# Edits to a minibinder against a DUF4426 domain-containing protein

Target, a DUF4426 domain-containing protein: MVAGFLTTAARAEQMVRYGDYQIHYIAFPSTFLQPEVAKALNIRRSKGIGVINVSVRKERPDGTTEPVSALVKGTATNQVEQQRVLDFQRVEERGGAYSLAQFLFTEGDPLRMDLEVWAEPGGRPFTVTFSTSLYPE

Starting binder: MSEREYQIEKMMENVVKYLVEQYKKGESIKYVLDQFEFFKDFMKLLIGVEDGTFEKRKKKLLKKLEELQ

The two are predicted to dock like this:
């Protein structure tokens, strides 16, 4: 499994494994969110605002996965080393657990995401680092 | 078709391609379908894509897996 820097221009292979845990991560423009979801999470659907989703799944012996309610912390760093803290909010619905944060982006400019993910209370966090570039719709 | 709709369609095509590749690498059909359901739940909840769209994509995935057996 390759962990590291991946582009997010509509590619589907954004996952890293730690033991039985899968950490799925994807960034997309805030305008992709349903308006009702954006409003509930106090995320502005706007051309310069992106959303990062982190979803943790745990593999079962039979090959299926189950959602994990995880704590996620992290930062977004631009090319001139300006760093901003990502404020993640959890969303839990039947069949899913999601952690979402909004961030400012400039079209095409890479952001480095440095994440820590706690899948279990009191455990050591998993680290995820990747770069993403977004284009407004 | 809007740009948003186009990009969402591309995301779904890419997931089907990705899952077919995971099957070719030895992952079970059960794992592949579980991952498709997770992607479906993500898209329905956060993006708002309709069920009928996923039925078409699931049929395409199943057809490709059948061709590889």
């Amino acid at each position: 499994m390759v962990a590291g820097f991946l582009t997010t221009a509509a590619r589907a292979e954004q996952m890293v494994r730690y033991g039985d845990y899968q950490i799925h991560y994807i960034a997309f423009p805030s305008t992709f969110l349903q308006p009702e979801v954006a409003k509930a999470l106090n995320i502005r659907r706007s051309k310069g605002i992106g959303v990062i989703n982190v979803s943790v799944r745990k593999e079962r012996p039979d090959g299926t996965t189950e959602p994990v309610s995880a704590l996620v912390k992290g930062t977004a760093t631009n090319q001139v080393e300006q760093q901003r803290v990502l404020d993640f909010q959890r969303v839990e619905e039947r069949g899913g657990a999601y952690s979402l944060a909004q961030f400012l982006f400039t079209e095409g400019d890479p952001l480095r995401m440095d994440l820590e993910v706690w899948a279990e209370p009191g455990g050591r966090p998993f680290t995820v680092t990747f770069s993403t570039s977004l284009y407004p719709e | 078709m809007s740009e948003r709709e186009y990009q969402i369609e591309k995301m779904m095509e890419n997931v089907v391609k990705y899952l077919v590749e995971q099957y070719k690498k030895g992952e079970s059909i059960k794992y592949v379908l579980d991952q498709f359901e997770f992607f479906k739940d993500f898209m329905k909840l956060l993006i708002g894509v309709e069920d009928g769209t996923f039925e078409k994509r699931k049929k395409k995935l199943l057809k490709k897996l059948e061709e590889l057996q």

All structures and outcomes were computed, and none was tested experimentally.

## Trial 1

In the G48Q variant, predicted recognition of the target was much poorer. In the loop after binder helix 2, glycine had grazed target Q34, and glutamine only brushed Q34 and F32. Binder K30 also lost its salt bridge to target D62. The loop may need glycine's backbone freedom, and G48 was retained.

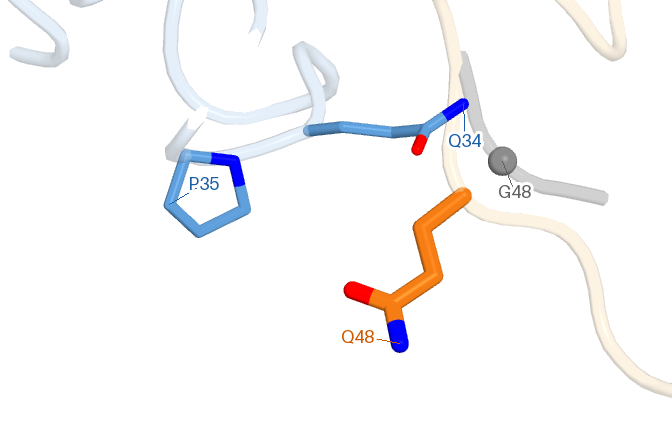
G48Q near target Q34 and P35, with the old binder overlaid on the new pose (old side chain gray, new orange, target residues blue). These views use one predicted model apiece and draw its polar contacts as dashes; the text goes by what most predictions agree on, which may be fewer bonds.

## Trial 2

Here Y18F raised predicted binding and was carried forward. Removing the hydroxyl shifted this helix 1 ring from target E13 to M15, plausibly a better partner for a nonpolar side chain. Binder R4 also gained a salt bridge to target E137.

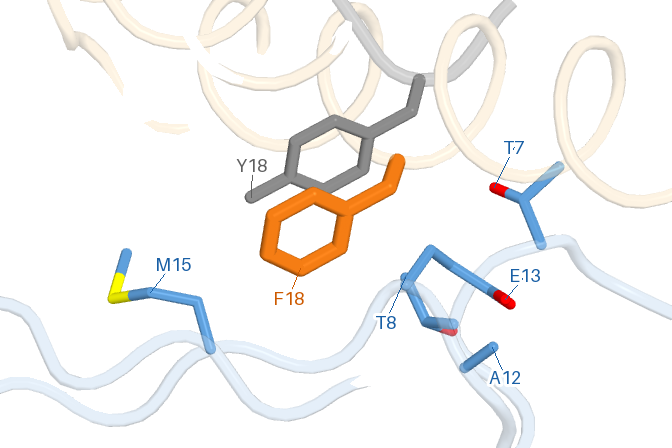
Y18F with target A12, E13 and M15.

## Trial 3

Judged against the best design so far, N14H conferred diminished predicted binding and was dropped. Histidine packed against target A12, whereas this helix 1 asparagine had lacked a stable partner. However, binder F18 left target M15 and binder R4 lost its salt bridge, which may have outweighed the new contact.

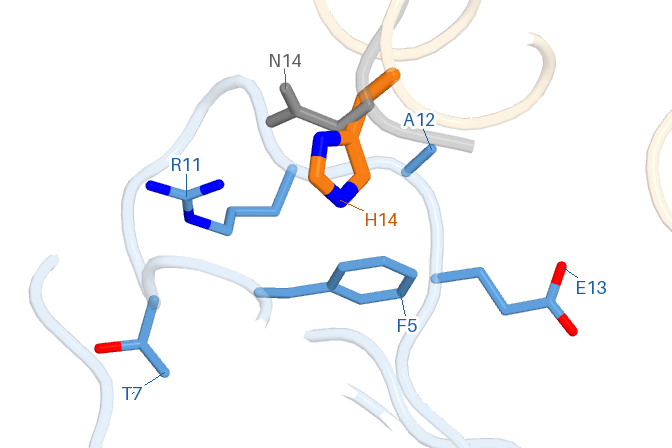
N14H with target R11, A12 and E13.

## Trial 4

Introducing K30Y gave a steep decline in predicted binding, so lysine stayed. From helix 2 it had lain against target D62 and T64, whereas tyrosine found no lasting contact. Neighboring binder Y31 lost hydrogen bonds to target Q22 and E59, suggesting that the bulky ring disturbed this patch.

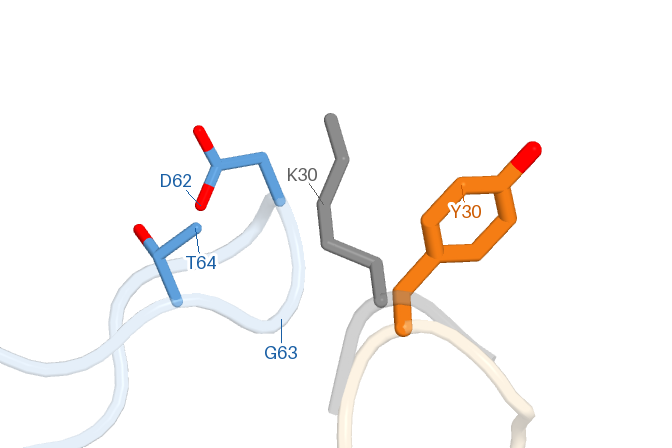
K30Y beside target D62, G63 and T64.

## Trial 5

Modelling E21R suggested far poorer binding, and the edit was discarded. This helix 1 glutamate had made no consistent target contact, yet the charge-reversed variant could not be placed reliably on the target. The contacts did not explain why.

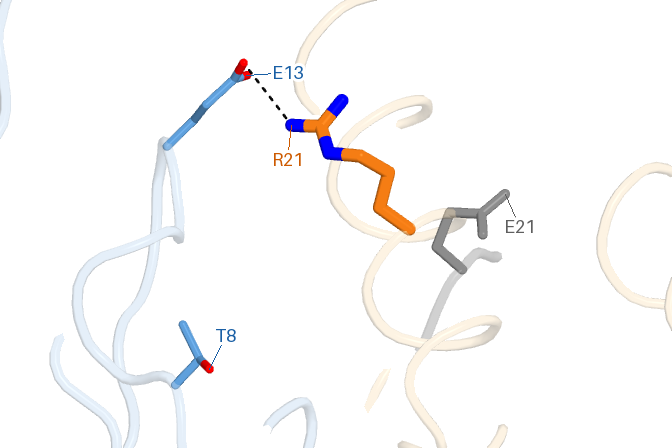
E21R with target T8 and E13.

## Trial 6

V15F+F42W+L46A+G48F sharply lowered predicted affinity, and none of these edits was kept. The binder shifted on the target. In helix 2, W42 still packed on target I26 and N53 and reached H24, but lost phenylalanine's packing on F28 and Y98. Binder A46 lacked leucine's packing on target L100 and its backbone hydrogen bond to Q34. Binder F15 only grazed target Q14, while binder F48 leaned on target Q34 and V37. No single edit could be blamed.

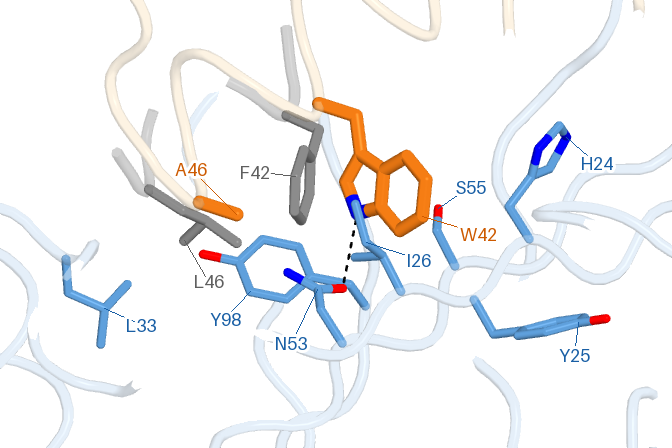
F42W+L46A with target H24, I26, L33, N53, S55 and Y98.

## Trial 7

In the D41Y variant, modelled recognition was far poorer, so aspartate remained. This helix 2 position exchanged marginal contact with target Y98 for equally marginal contact with E93. Binder Y31 again lost its hydrogen bonds to target Q22 and E59, so the larger residue may have unsettled the helix without gaining useful packing.

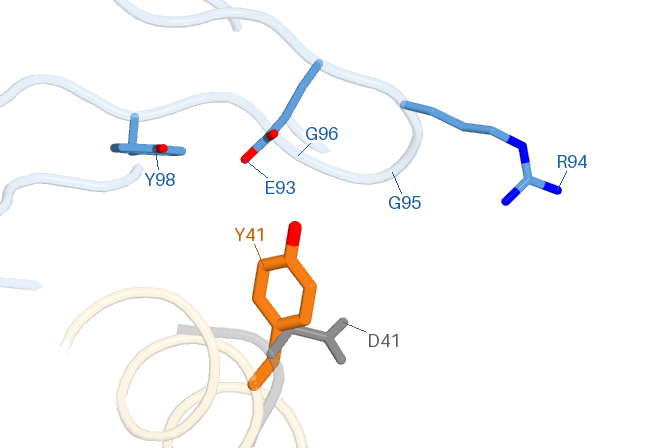
D41Y near target E93 and Y98.

## Trial 8

Here K44V lowered predicted binding and was not adopted. Both residues, late in helix 2, hydrogen-bonded to target Q34 through the backbone, so local contacts did not explain the decline. Farther away, binder R4 lost its salt bridge to target E137, and binder F18 left target M15.

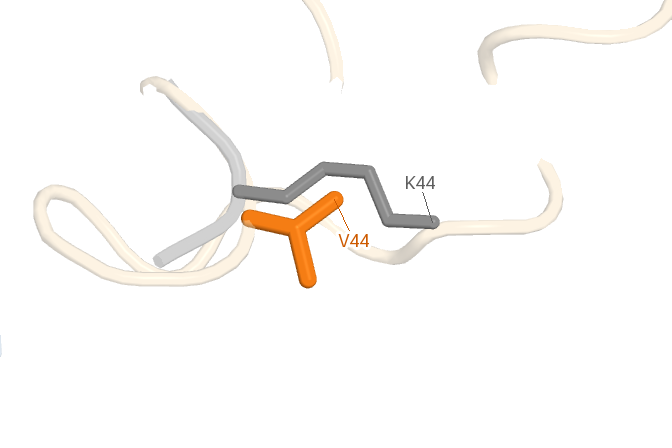
K44V, with no target residue close enough to be drawn.

## Trial 9

Relative to the best design so far, L45F conferred improved predicted binding and was carried forward. Phenylalanine preserved leucine's backbone hydrogen bond to target Q34 and its packing on E93 and Y98, and also reached V91. Adjacent binder L46 gained packing on target L33 and Y98. The larger ring probably filled the space between helix 2 and the target's strands more completely.

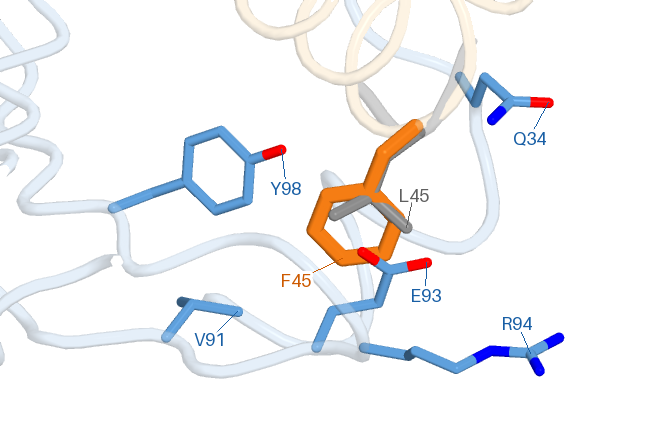
L45F with target Q34, V91, E93 and Y98.

## Trial 10

Introducing N14V+Q22L+E27D+I47V produced a large decline in expected binding, and the set was dropped. Binder positions 14 and 22 lost faint contacts with target A12 and M15, respectively. In the loop between the binder's helices, the shorter D27 lost glutamate's salt bridge to target R17, while the smaller V47 in helix 2 only skimmed target F32. Either shortening could have mattered, but neither was isolated.

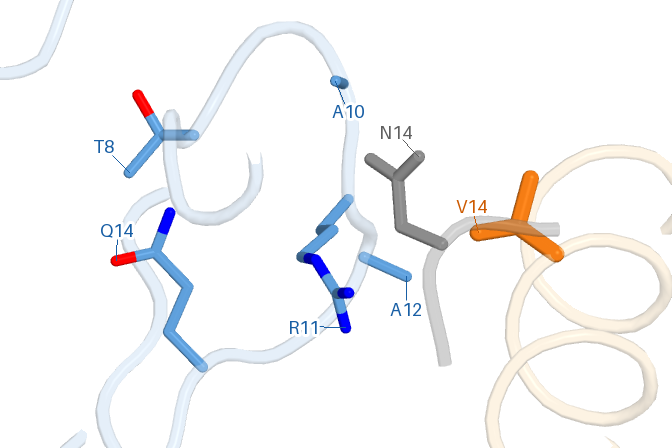
N14V with target A10, R11 and A12.

## Trial 11

Modelling E27R suggested much poorer binding, so glutamate stayed. Its salt bridge to target R17 gave way to two positive charges in close proximity. Arginine did pair with target E59, but this apparently failed to offset the lost attraction and likely repulsion.

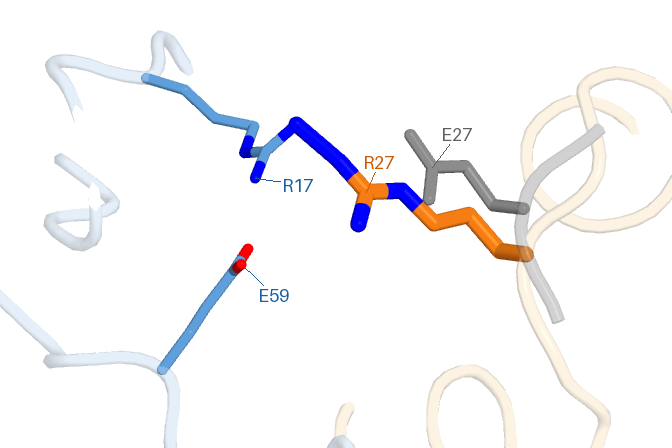
E27R with target R17 and E59.

## Trial 12

E3Y+Q22E+F42E+I47F raised predicted affinity, and all four edits were carried forward. In helix 1, Y3 kept glutamate's contact with target E137, added packing on F32 and P136, and hydrogen-bonded to the backbone of Y135. Binder F47 contacted target F28 as well as F32, plausibly a good aromatic match.

Binder E42 gave up packing on target I26 and F28 but hydrogen-bonded to N53 and S55, despite lying near the like-charged E13. Binder position 22 merely moved from grazing target M15 to grazing R17. The gain could not be assigned to any one edit.

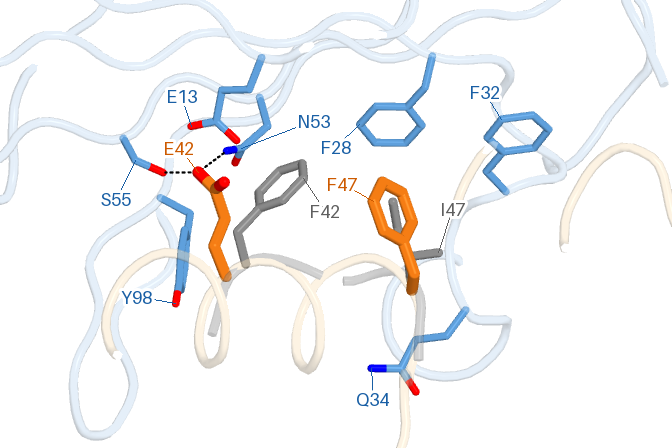
F42E+I47F with target E13, F28, F32, N53, S55 and Y98.

## Trial 13

In the E22A variant, predicted recognition was essentially intact, and the best design so far stood. Alanine removed only a fleeting contact with target R17, suggesting that this helix 1 glutamate contributed little.

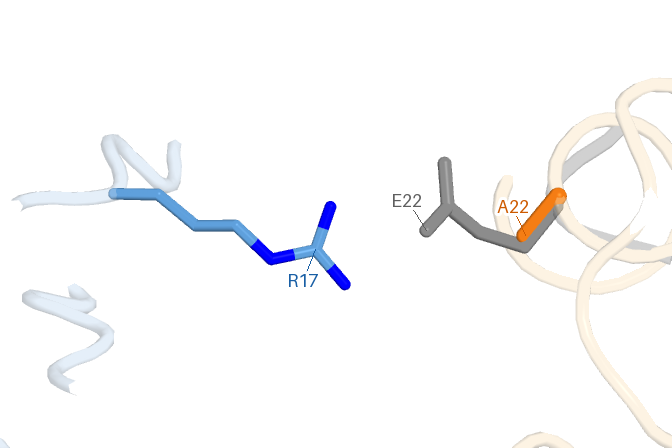
E22A near target R17.

## Trial 14

Here K44V, made on the updated binder, kept predicted binding about steady and was not adopted. The backbone hydrogen bond to target Q34 persisted, although binder Y3 lost its bond to target Y135. The contrast with trial 8 suggested that this edit's effect depended on the surrounding design.

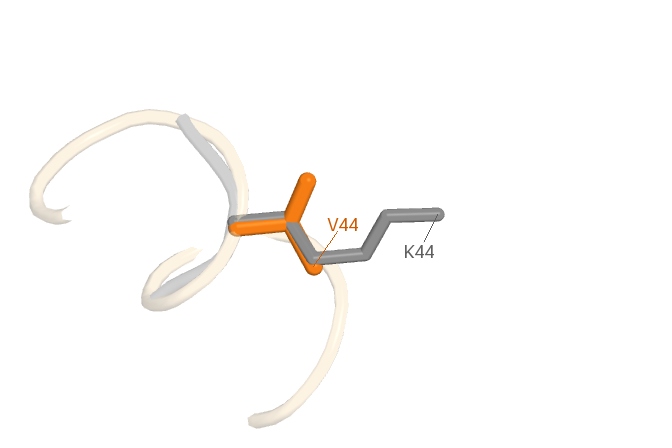
K44V, with no target residue near enough to appear.

## Trial 15

Compared with the best design so far, R4S+F18W+D34Q+F39T conferred greatly diminished predicted binding and was discarded. No dependable pose emerged. Previously, binder R4 had hydrogen-bonded to the backbone of target T31 and F32, and binder F18 had grazed target M15. In helix 2, D34 had hydrogen-bonded to target T65, and F39 had packed on target E13 and H24. Altering several anchors at once may have been too disruptive, but their separate effects were unresolved.

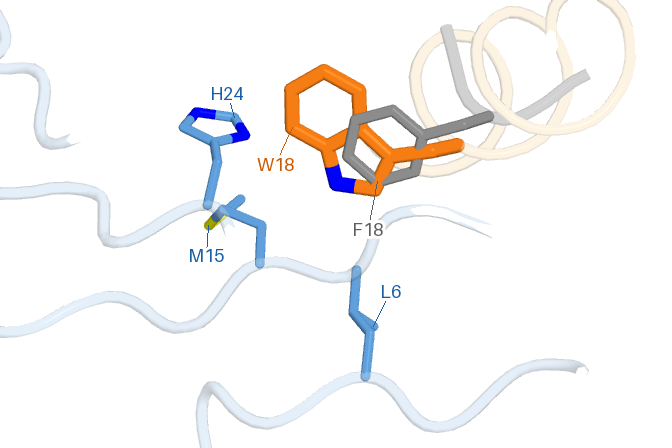
F18W with target L6, M15 and H24, the variant overlaid on the earlier design's pose.

## Trial 16

Introducing K30A gave no appreciable shift in predicted binding, and lysine was retained. Alanine lost the hydrogen bond to the backbone of target D62 and only brushed that residue. Lysine thus seemed dispensable here, so tyrosine's cost in trial 4 may have reflected its bulk, although the backgrounds differed.

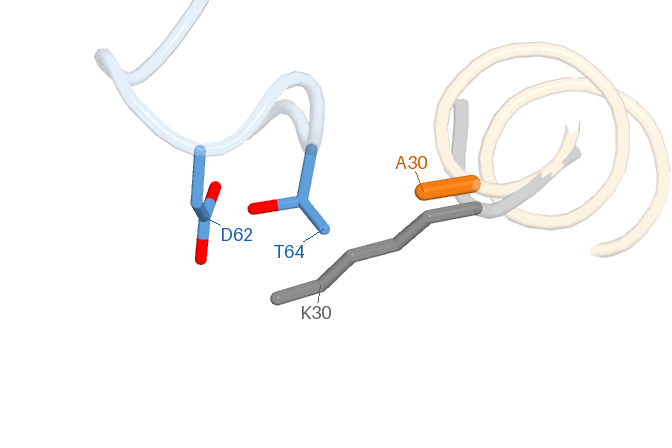
K30A beside target D62 and T64.

## Final design and the target's preferences

The best design overall came from trial 12 and carried E3Y+Y18F+Q22E+F42E+L45F+I47F. Its predicted binding was far better than that of the starting binder, with a confidently modelled interface.

Final binder: MSYREYQIEKMMENVVKFLVEEYKKGESIKYVLDQFEFFKDEMKFLFGVEDGTFEKRKKKLLKKLEELQ

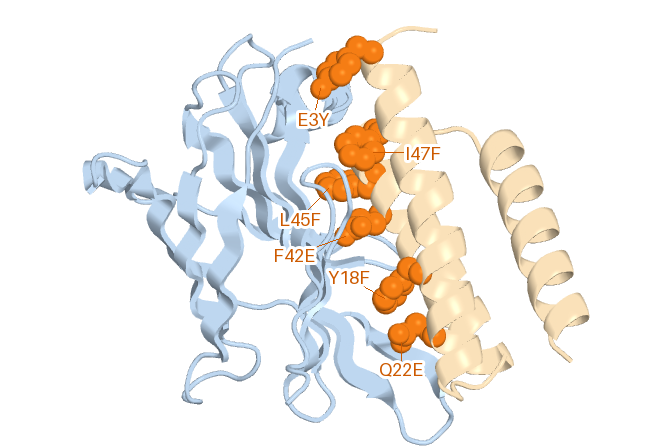
The final complex, with the target pale blue, the binder pale orange and side chains differing from the start as orange spheres.

The predictions favored phenylalanine at binder position 45, against target V91, E93 and Y98, and at position 18, near target M15. Binder Y3 and F47 around target F32, and E42 at target N53 and S55, were supported only as part of a group. Binder L46, F38 and F39 supplied further nonpolar packing, and positions 44 to 46 held target Q34 through the backbone.

On the polar side, the predictions favored glutamate at binder position 27, opposite target R17. The final model also used hydrogen bonds from binder R4 to the backbone of target T31 and F32, and from binder Y31, D34 and Q35 to the patch formed by target R17, Q22 and T65. Binder positions 22 and 30 tolerated alanine.

The predictions argued against arginine at binder positions 21 and 27, tyrosine at 30 and 41, histidine at 14 and glutamine in place of G48. Added bulk appeared useful where it extended existing packing and costly where it found little to rest against.